# Antibody Fv substitutions against a DUF6794 domain-containing protein

The target was a DUF6794 domain-containing protein from Candidatus Accumulibacter.

Target sequence: MKQKQWPATIDEAVGVVIATLSEEDKATISAMAESELIGLHMGLGAWIRNNLGLWSGNRSLLESTGAPNADDASMVIVEAVWERLREMVPKVH

Starting Fv and first reference, numbered sequentially along each chain: VH: EVQLVESGGGLVQPGGSLRLSCAASGFTFSDSYMNWVRQAPGKGLEWVSWINLDGSDIYYADSVKGRFTISRDNAKNSLSLQMNSLRDEDTAVYYCARTPNGNLLGWIDVWGQGTTVTVSS VL: DIQMTQSPSSVSASVGDRVTITCRASQGIGALLAWYQQKPGKAPKFLIYAASTLVSGVPSRFSGSGSGTDFTLTISSLQPEDFATYYCLQYGSRSMTFGGGTKVEIK

Backbone model:
């Protein structure tokens, strides 16, 4: 059995996700409206649930989100990724 | 060289059961999400089901919930669809379809050739 | 579920014509939309993802645009091999939804 070192906090998870996203995917996510983020549930949300251990024993990350289950926990992280990406977008004055 | 080959289609009576299989080759199967998509004769495409890398996360279209079961065997590079309580409207070509894990936004990129299921009395 | 309304259901066109196909989502989906081409008896062929990004090997006469709810596939100069049925797919919510399809026929 492989032991995995999963992120234990939202900030760590956001860092892992951003390091994994292509520049094209970052642009697509950051351009989404907040009301549209549920559309990432089967895409980015599924990646987070599956690759960051939310179904398979990463209790620290699950608890840090405050969510009752992996589905909701992944969407907390998706929203945090989206917020972080929007902070990285230059503003035009 | 990425290939998906469906099998197990055939003629079945209403209320019957059938199990479809999809053999995957040319890629790391355990690193892909998998889908079933169907197409009734003369009709458009309808998404049926999706399964994550290890089978711990599964979605179905409302039209098949409770009757169809998607599963995968990563050791055999195979995807399956168990279809129970079959109805006339389940008559279709069934496609196996891939969404790679590196596709973090989730589109389908590769399709099999399809296998035909006919539900009739 | 997100509904995808695709129009027209069919179009008659000649080689060299410009063809435009639209899809409308029942709620905003960002740019999470793909386009597929299907010929009779064949599996769909992947053309476009992220609303506007051409898949490698797809001819440049194909283009896609749109975000939010309104999306367009354009074939700038129709070729004989382009007579087919085209489908949009929204891909990322709790389900995937295809548009109803647009059959492009010889006039």

All structures and binding effects described here were computed, not measured.

## Trial 1: heavy-chain Tyr59Leu/Leu104Ile

Heavy-chain Tyr59Leu/Leu104Ile left predicted affinity about the same, and the reference was kept. Position 59 exchanged a hydrogen bond and packing with target His41 for packing against target Met42. Ile104 traded target Thr20 for Asp25 but still met Leu21, Leu44 and Trp47, suggesting that this hydrophobic patch accepted either isomer.

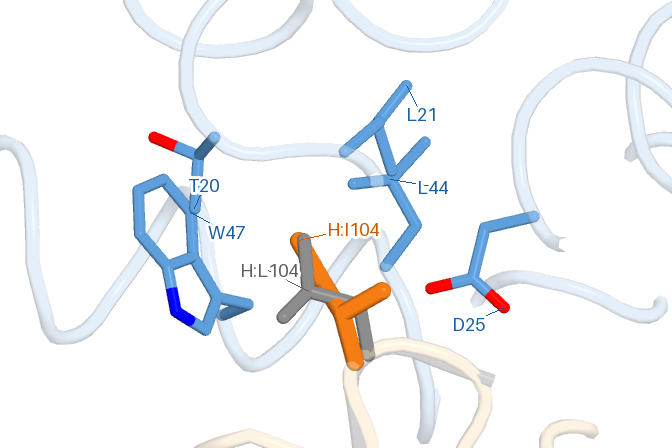
Heavy-chain Leu104Ile, with the old side chain gray, the new one orange, and target Thr20, Leu21, Asp25, Leu44 and Trp47 blue. These views use one predicted model apiece and draw its polar contacts as dashes; a bond that most other predictions lack is treated as absent in the text.

## Trial 2: heavy-chain Tyr33Lys/Ser56Phe

The heavy-chain Tyr33Lys/Ser56Phe variant was predicted to bind far more weakly than the reference. Tyr33 had rested against target Ala46, while Ser56 had only grazed target Trp55. The variant could not be placed reliably, but lysine may have suited the nonpolar alanine contact poorly.

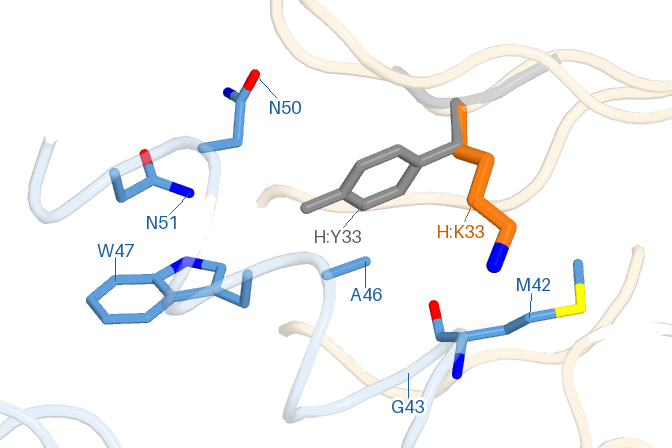
Heavy-chain Tyr33Lys laid onto the reference pose, near target Met42, Ala46, Trp47 and Asn50.

## Trial 3: heavy-chain Leu53Arg/Asp57Arg

The computed effect of heavy-chain Leu53Arg/Asp57Arg on binding was strongly unfavorable. Leu53 had packed against target Asn50, and Asp57 had formed a salt bridge with target Arg49. No dependable structure emerged, although replacing that bridge with like charges was a plausible cause.

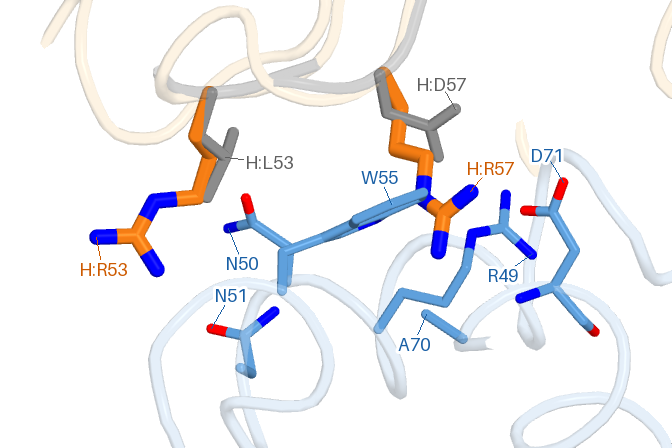
Heavy-chain Leu53Arg/Asp57Arg laid onto the reference pose, near target Arg49, Asn50, Trp55 and Asp71.

## Trial 4: heavy-chain Asp57Glu/Leu104Gly

With heavy-chain Asp57Glu/Leu104Gly in place, modelled binding was far worse than the reference's, and the pose was uncertain. Glutamate preserved the charge that had paired with target Arg49. Glycine removed the side chain that had covered target Leu21, Leu44 and Trp47, making it the likelier cause.

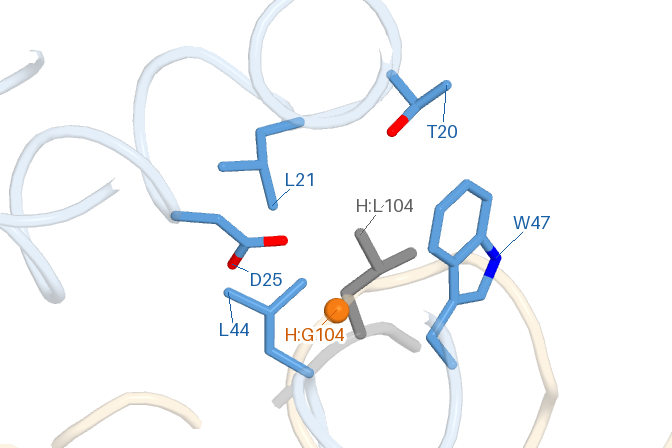
Heavy-chain Leu104Gly beside target Leu21, Leu44 and Trp47.

## Trial 5: light-chain Thr53Asn/Ser93Asp

Introduced into the binder, light-chain Thr53Asn/Ser93Asp improved predicted affinity, and this variant became the reference. Position 53 gave up its hydrogen bond to target Glu24, which bonded to light-chain Tyr49 instead. Position 93 exchanged a backbone hydrogen bond with target Gly39 for packing against Ile38, and heavy-chain Tyr59 gained a hydrogen bond to target Asp71. Neither substitution could be credited alone.

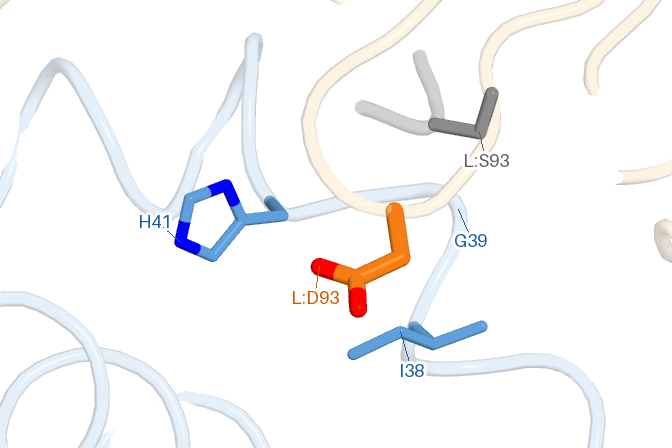
Light-chain Ser93Asp with target Ile38, Gly39 and His41.

## Trial 6: heavy-chain Leu53Ile/light-chain Asn53Tyr

Heavy-chain Leu53Ile/light-chain Asn53Tyr sharply decreased predicted affinity. The leucine had lain against target Asn50, and the asparagine had only brushed target Glu24. Branching near the backbone or a bulky ring may have fitted badly, but without a trustworthy pose the cause remained open.

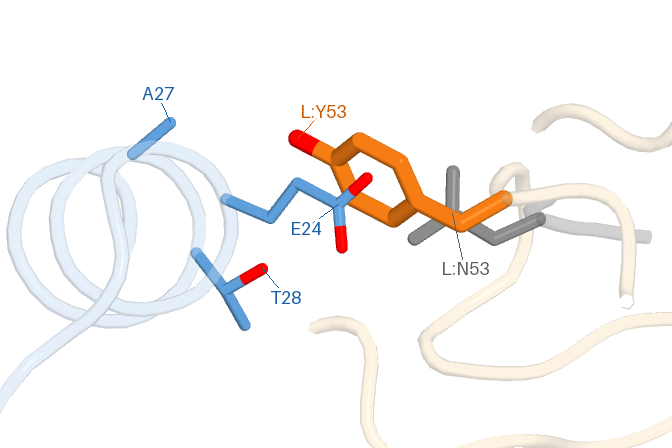
Light-chain Asn53Tyr near target Glu24, Ala27 and Thr28.

## Trial 7: heavy-chain Asn101Phe/light-chain Tyr91Lys

The heavy-chain Asn101Phe/light-chain Tyr91Lys variant was predicted to bind more tightly than the reference and replaced it. Phe101 packed against target Trp47 and Asn51, perhaps offsetting the lost hydrogen bond to Asn51. Lys91, like the tyrosine, scarcely reached target Gly39. Light-chain Arg94 gained packing against target Ile38, while heavy-chain Asn52 and Leu104 lost some packing.

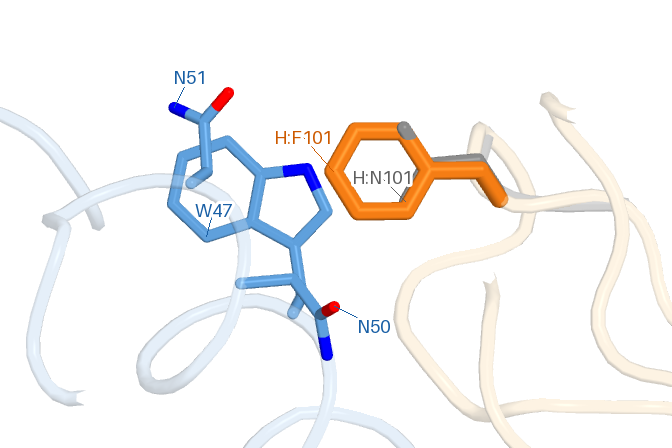
Heavy-chain Asn101Phe with target Trp47, Asn50 and Asn51.

## Trial 8: heavy-chain Asp57Ser/light-chain Gly30Phe

The predicted effect of heavy-chain Asp57Ser/light-chain Gly30Phe was highly unfavorable. Ser57 still touched target Trp55 but could not form the salt bridge to Arg49. Phe30 added packing against target Thr28, Ala31, Met32 and Glu36, while heavy-chain Leu104 lost target Thr20 and Leu21. The added aromatic surface apparently did not make up for these losses.

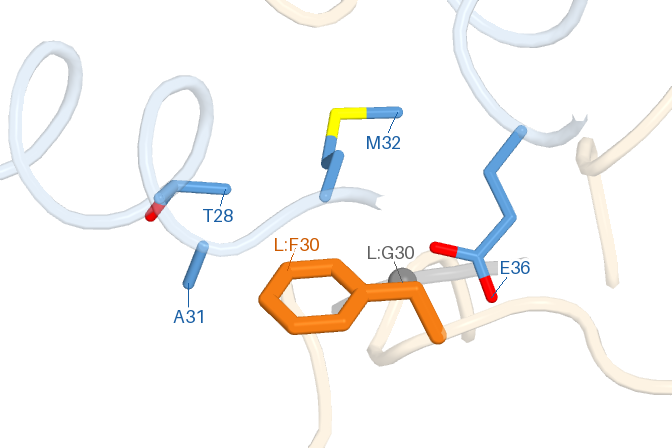
Light-chain Gly30Phe with target Thr28, Ala31, Met32 and Glu36.

## Trial 9: light-chain Lys91Leu/Gly92Ser

With light-chain Lys91Leu/Gly92Ser, the target was predicted to be engaged about as well as by the reference, which was retained. Both positions remained in only marginal contact around target Gly39. Light-chain Arg94 gained a salt bridge to target Asp71, possibly balancing the hydrogen bond lost between heavy-chain Tyr59 and target His41.

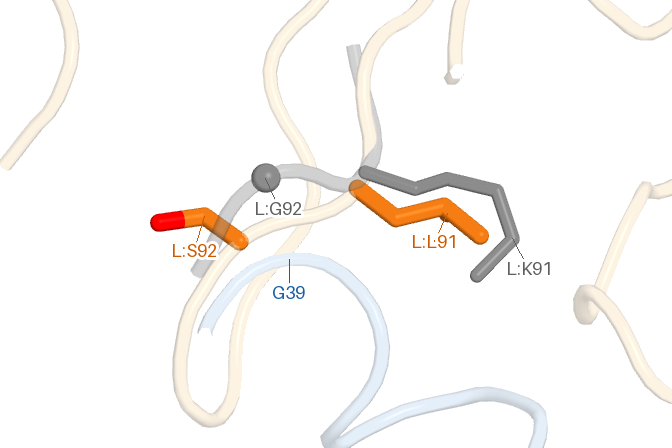
Light-chain Lys91Leu/Gly92Ser near target Gly39, with the old binder laid onto the new pose.

## Trial 10: heavy-chain Phe101Trp/light-chain Ser95Gly

Introducing heavy-chain Phe101Trp/light-chain Ser95Gly roughly conserved computed affinity, and the reference stood. The larger ring met the same target residues, Trp47 and Asn51, and position 95 still only skimmed target Met42. The extra aromatic bulk seemed to offer little.

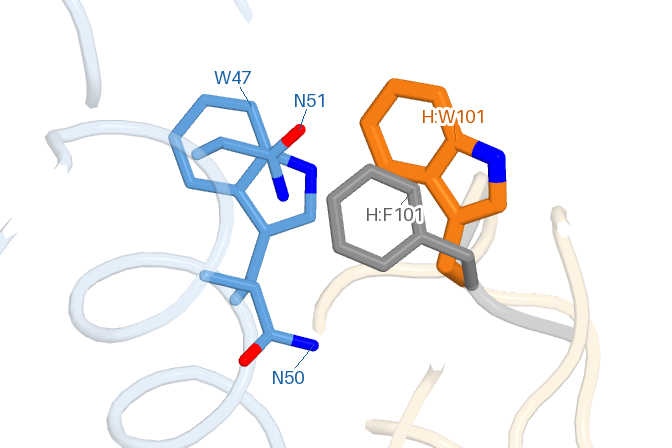
Heavy-chain Phe101Trp beside target Trp47, Asn50 and Asn51.

## Trial 11: heavy-chain Asp57Glu/Phe101Asn

Heavy-chain Asp57Glu/Phe101Asn increased predicted affinity and was carried into the reference. Glu57 kept the salt bridge to target Arg49 and, probably through its longer reach, added packing against that residue and a hydrogen bond to target Trp55. The restored Asn101 again hydrogen-bonded to target Asn51, and light-chain Arg94 formed a salt bridge with target Asp71. Although neither substitution was isolated, the result further implicated heavy-chain Leu104Gly in trial 4.

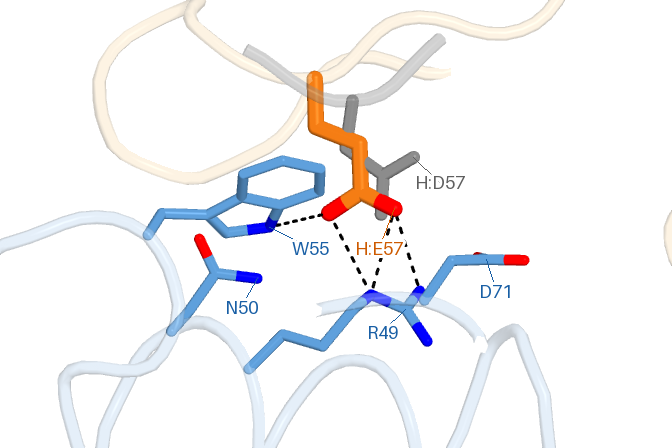
Heavy-chain Asp57Glu with target Arg49, Asn50, Trp55 and Asp71.

## Trial 12: heavy-chain Trp50Ala/Glu57Phe

Against the reference, the heavy-chain Trp50Ala/Glu57Phe variant was expected to bind more weakly. Trp50 had covered target Met42 and Ala46, whereas alanine made no consistent contact. Phe57 packed against target Trp55 but lost the hydrogen bond to it and the salt bridge to Arg49. Either substitution could have contributed.

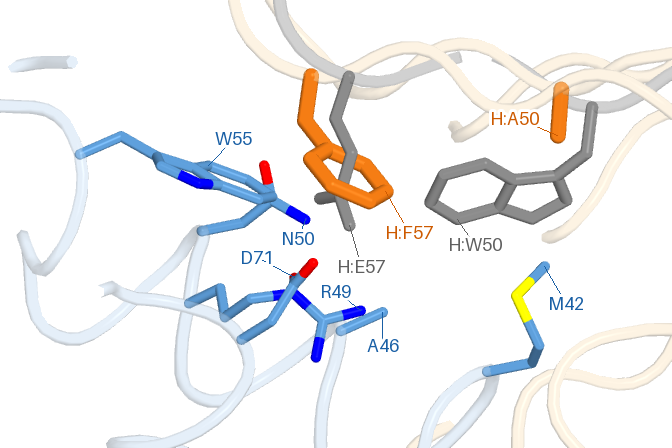
Heavy-chain Trp50Ala/Glu57Phe with target Met42, Ala46, Arg49 and Trp55.

## Trial 13: heavy-chain Gly106Val/light-chain Gly92Ser

The modelled effect of heavy-chain Gly106Val/light-chain Gly92Ser was strongly unfavorable. Gly106 had just reached target Gly43, but valine made no lasting contact, and heavy-chain Asn52, Tyr59 and Leu104 all lost interactions. Ser92 stayed peripheral and had been tolerated in trial 9, so valine may have distorted the heavy-chain CDR3 loop.

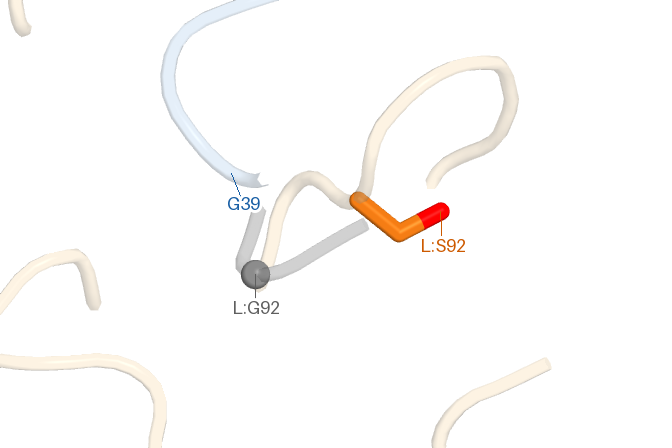
Light-chain Gly92Ser beside target Gly39.

## Trial 14: heavy-chain Leu104Pro/light-chain Gly30Ser

With heavy-chain Leu104Pro/light-chain Gly30Ser in place, predicted binding fell far below the reference's. Pro104 kept the backbone hydrogen bond to target Leu44 and packing against Leu21 and Trp47, but lost Thr20. Ser30 added contact with target Met32. Hydrogen bonds from heavy-chain Glu57 to target Trp55 and from light-chain Arg94 to target His41 disappeared, suggesting a wider disturbance.

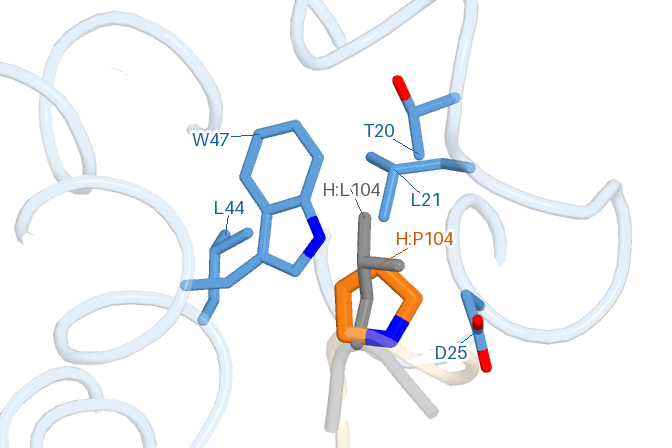
Heavy-chain Leu104Pro with target Thr20, Leu21, Leu44 and Trp47.

## Trial 15: light-chain Gly30Asn/Ala50Tyr

Introduced together, light-chain Gly30Asn/Ala50Tyr severely compromised predicted affinity. Asn30 hydrogen-bonded to target Ser35, replacing glycine's backbone bond to target Glu36. Tyr50 packed against target Thr28, which alanine had hardly touched, and hydrogen-bonded to Glu36. However, heavy-chain Asn101 lost its bond to target Asn51, and heavy-chain Leu104 lost target Thr20 and Leu21. The added bulk may have shifted the heavy chain.

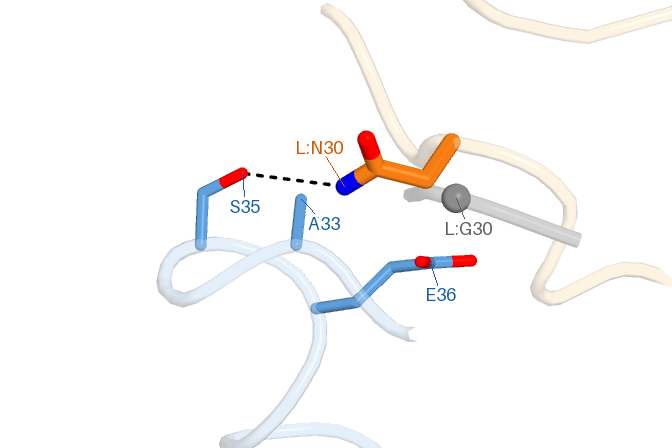
Light-chain Gly30Asn near target Ala33, Ser35 and Glu36, with the old binder laid onto the new pose.

## Trial 16: light-chain Gly30Asp/Gly92Asn

Light-chain Gly30Asp/Gly92Asn did not appreciably alter computed affinity and was not adopted. Asp30 exchanged the backbone bond to target Glu36 for a hydrogen bond to the target Ala33 backbone and packing against Met32 and Glu36. Repulsion from that glutamate may have cancelled any gain. Position 92 remained peripheral.

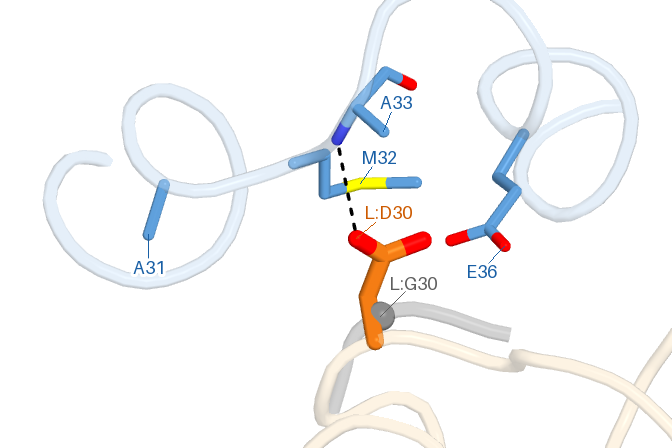
Light-chain Gly30Asp with target Ala31, Met32, Ala33 and Glu36.

## Trial 17: heavy-chain Glu57Arg/Leu104Pro

The heavy-chain Glu57Arg/Leu104Pro variant was predicted to bind more weakly than the reference. Arg57 lost the salt bridge to target Arg49 and kept only packing against Trp55, while Pro104 again lost target Thr20. New contacts from heavy-chain Tyr33 and Leu53 to target Asn50 may have softened the decline.

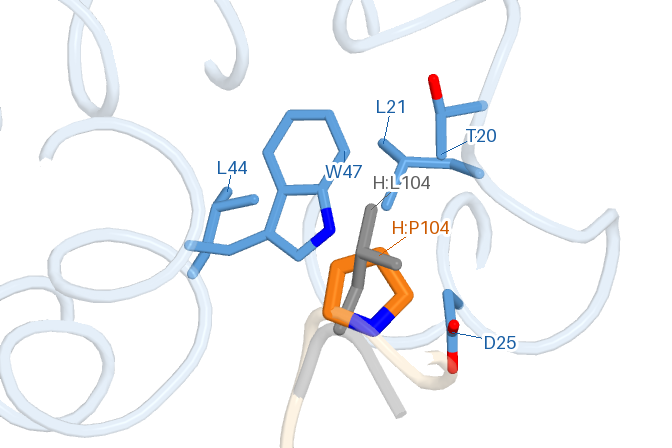
Heavy-chain Leu104Pro beside target Thr20, Leu21, Leu44 and Trp47.

## The final design

The best design came from trial 11 and was predicted to bind far better than the start, with a confidently modelled interface. It carried heavy-chain Asp57Glu and light-chain Thr53Asn/Tyr91Lys/Ser93Asp.

Final sequence: VH: EVQLVESGGGLVQPGGSLRLSCAASGFTFSDSYMNWVRQAPGKGLEWVSWINLDGSEIYYADSVKGRFTISRDNAKNSLSLQMNSLRDEDTAVYYCARTPNGNLLGWIDVWGQGTTVTVSS VL: DIQMTQSPSSVSASVGDRVTITCRASQGIGALLAWYQQKPGKAPKFLIYAASNLVSGVPSRFSGSGSGTDFTLTISSLQPEDFATYYCLQKGDRSMTFGGGTKVEIK

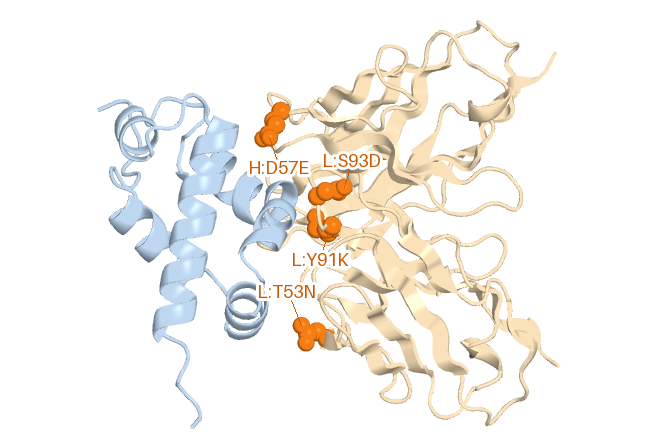
The final complex, with the target pale blue, the binder pale orange and side chains that differ from the start as orange spheres.

## What the predictions favored

Because substitutions came in pairs, preferences at single positions were inferred. On the heavy chain, the predictions favored an acidic residue at 57, probably glutamate, facing target Arg49 and Trp55, and leucine or isoleucine at 104 against target Leu21 and Trp47. Aromatic heavy-chain residues at 33 and 50 covered target Ala46 and Met42, and heavy-chain Leu105, never varied, met target Asp25, Thr28 and Ile29. Heavy-chain position 101 accepted asparagine or an aromatic ring.

On the light chain, the best design placed Leu32 against target Met32 and Leu40, Tyr49 by target Glu24, and Arg94 by target His41 and Asp71. Light-chain positions 91, 92 and 95 appeared tolerant.

The predictions disfavored variants that removed the heavy-chain charge at 57 or the rings at 33 or 50, or that placed glycine or proline at 104 or valine at 106. Enlarging light-chain positions 30 or 50 added local contacts without improving predicted binding, often while heavy-chain contacts were lost.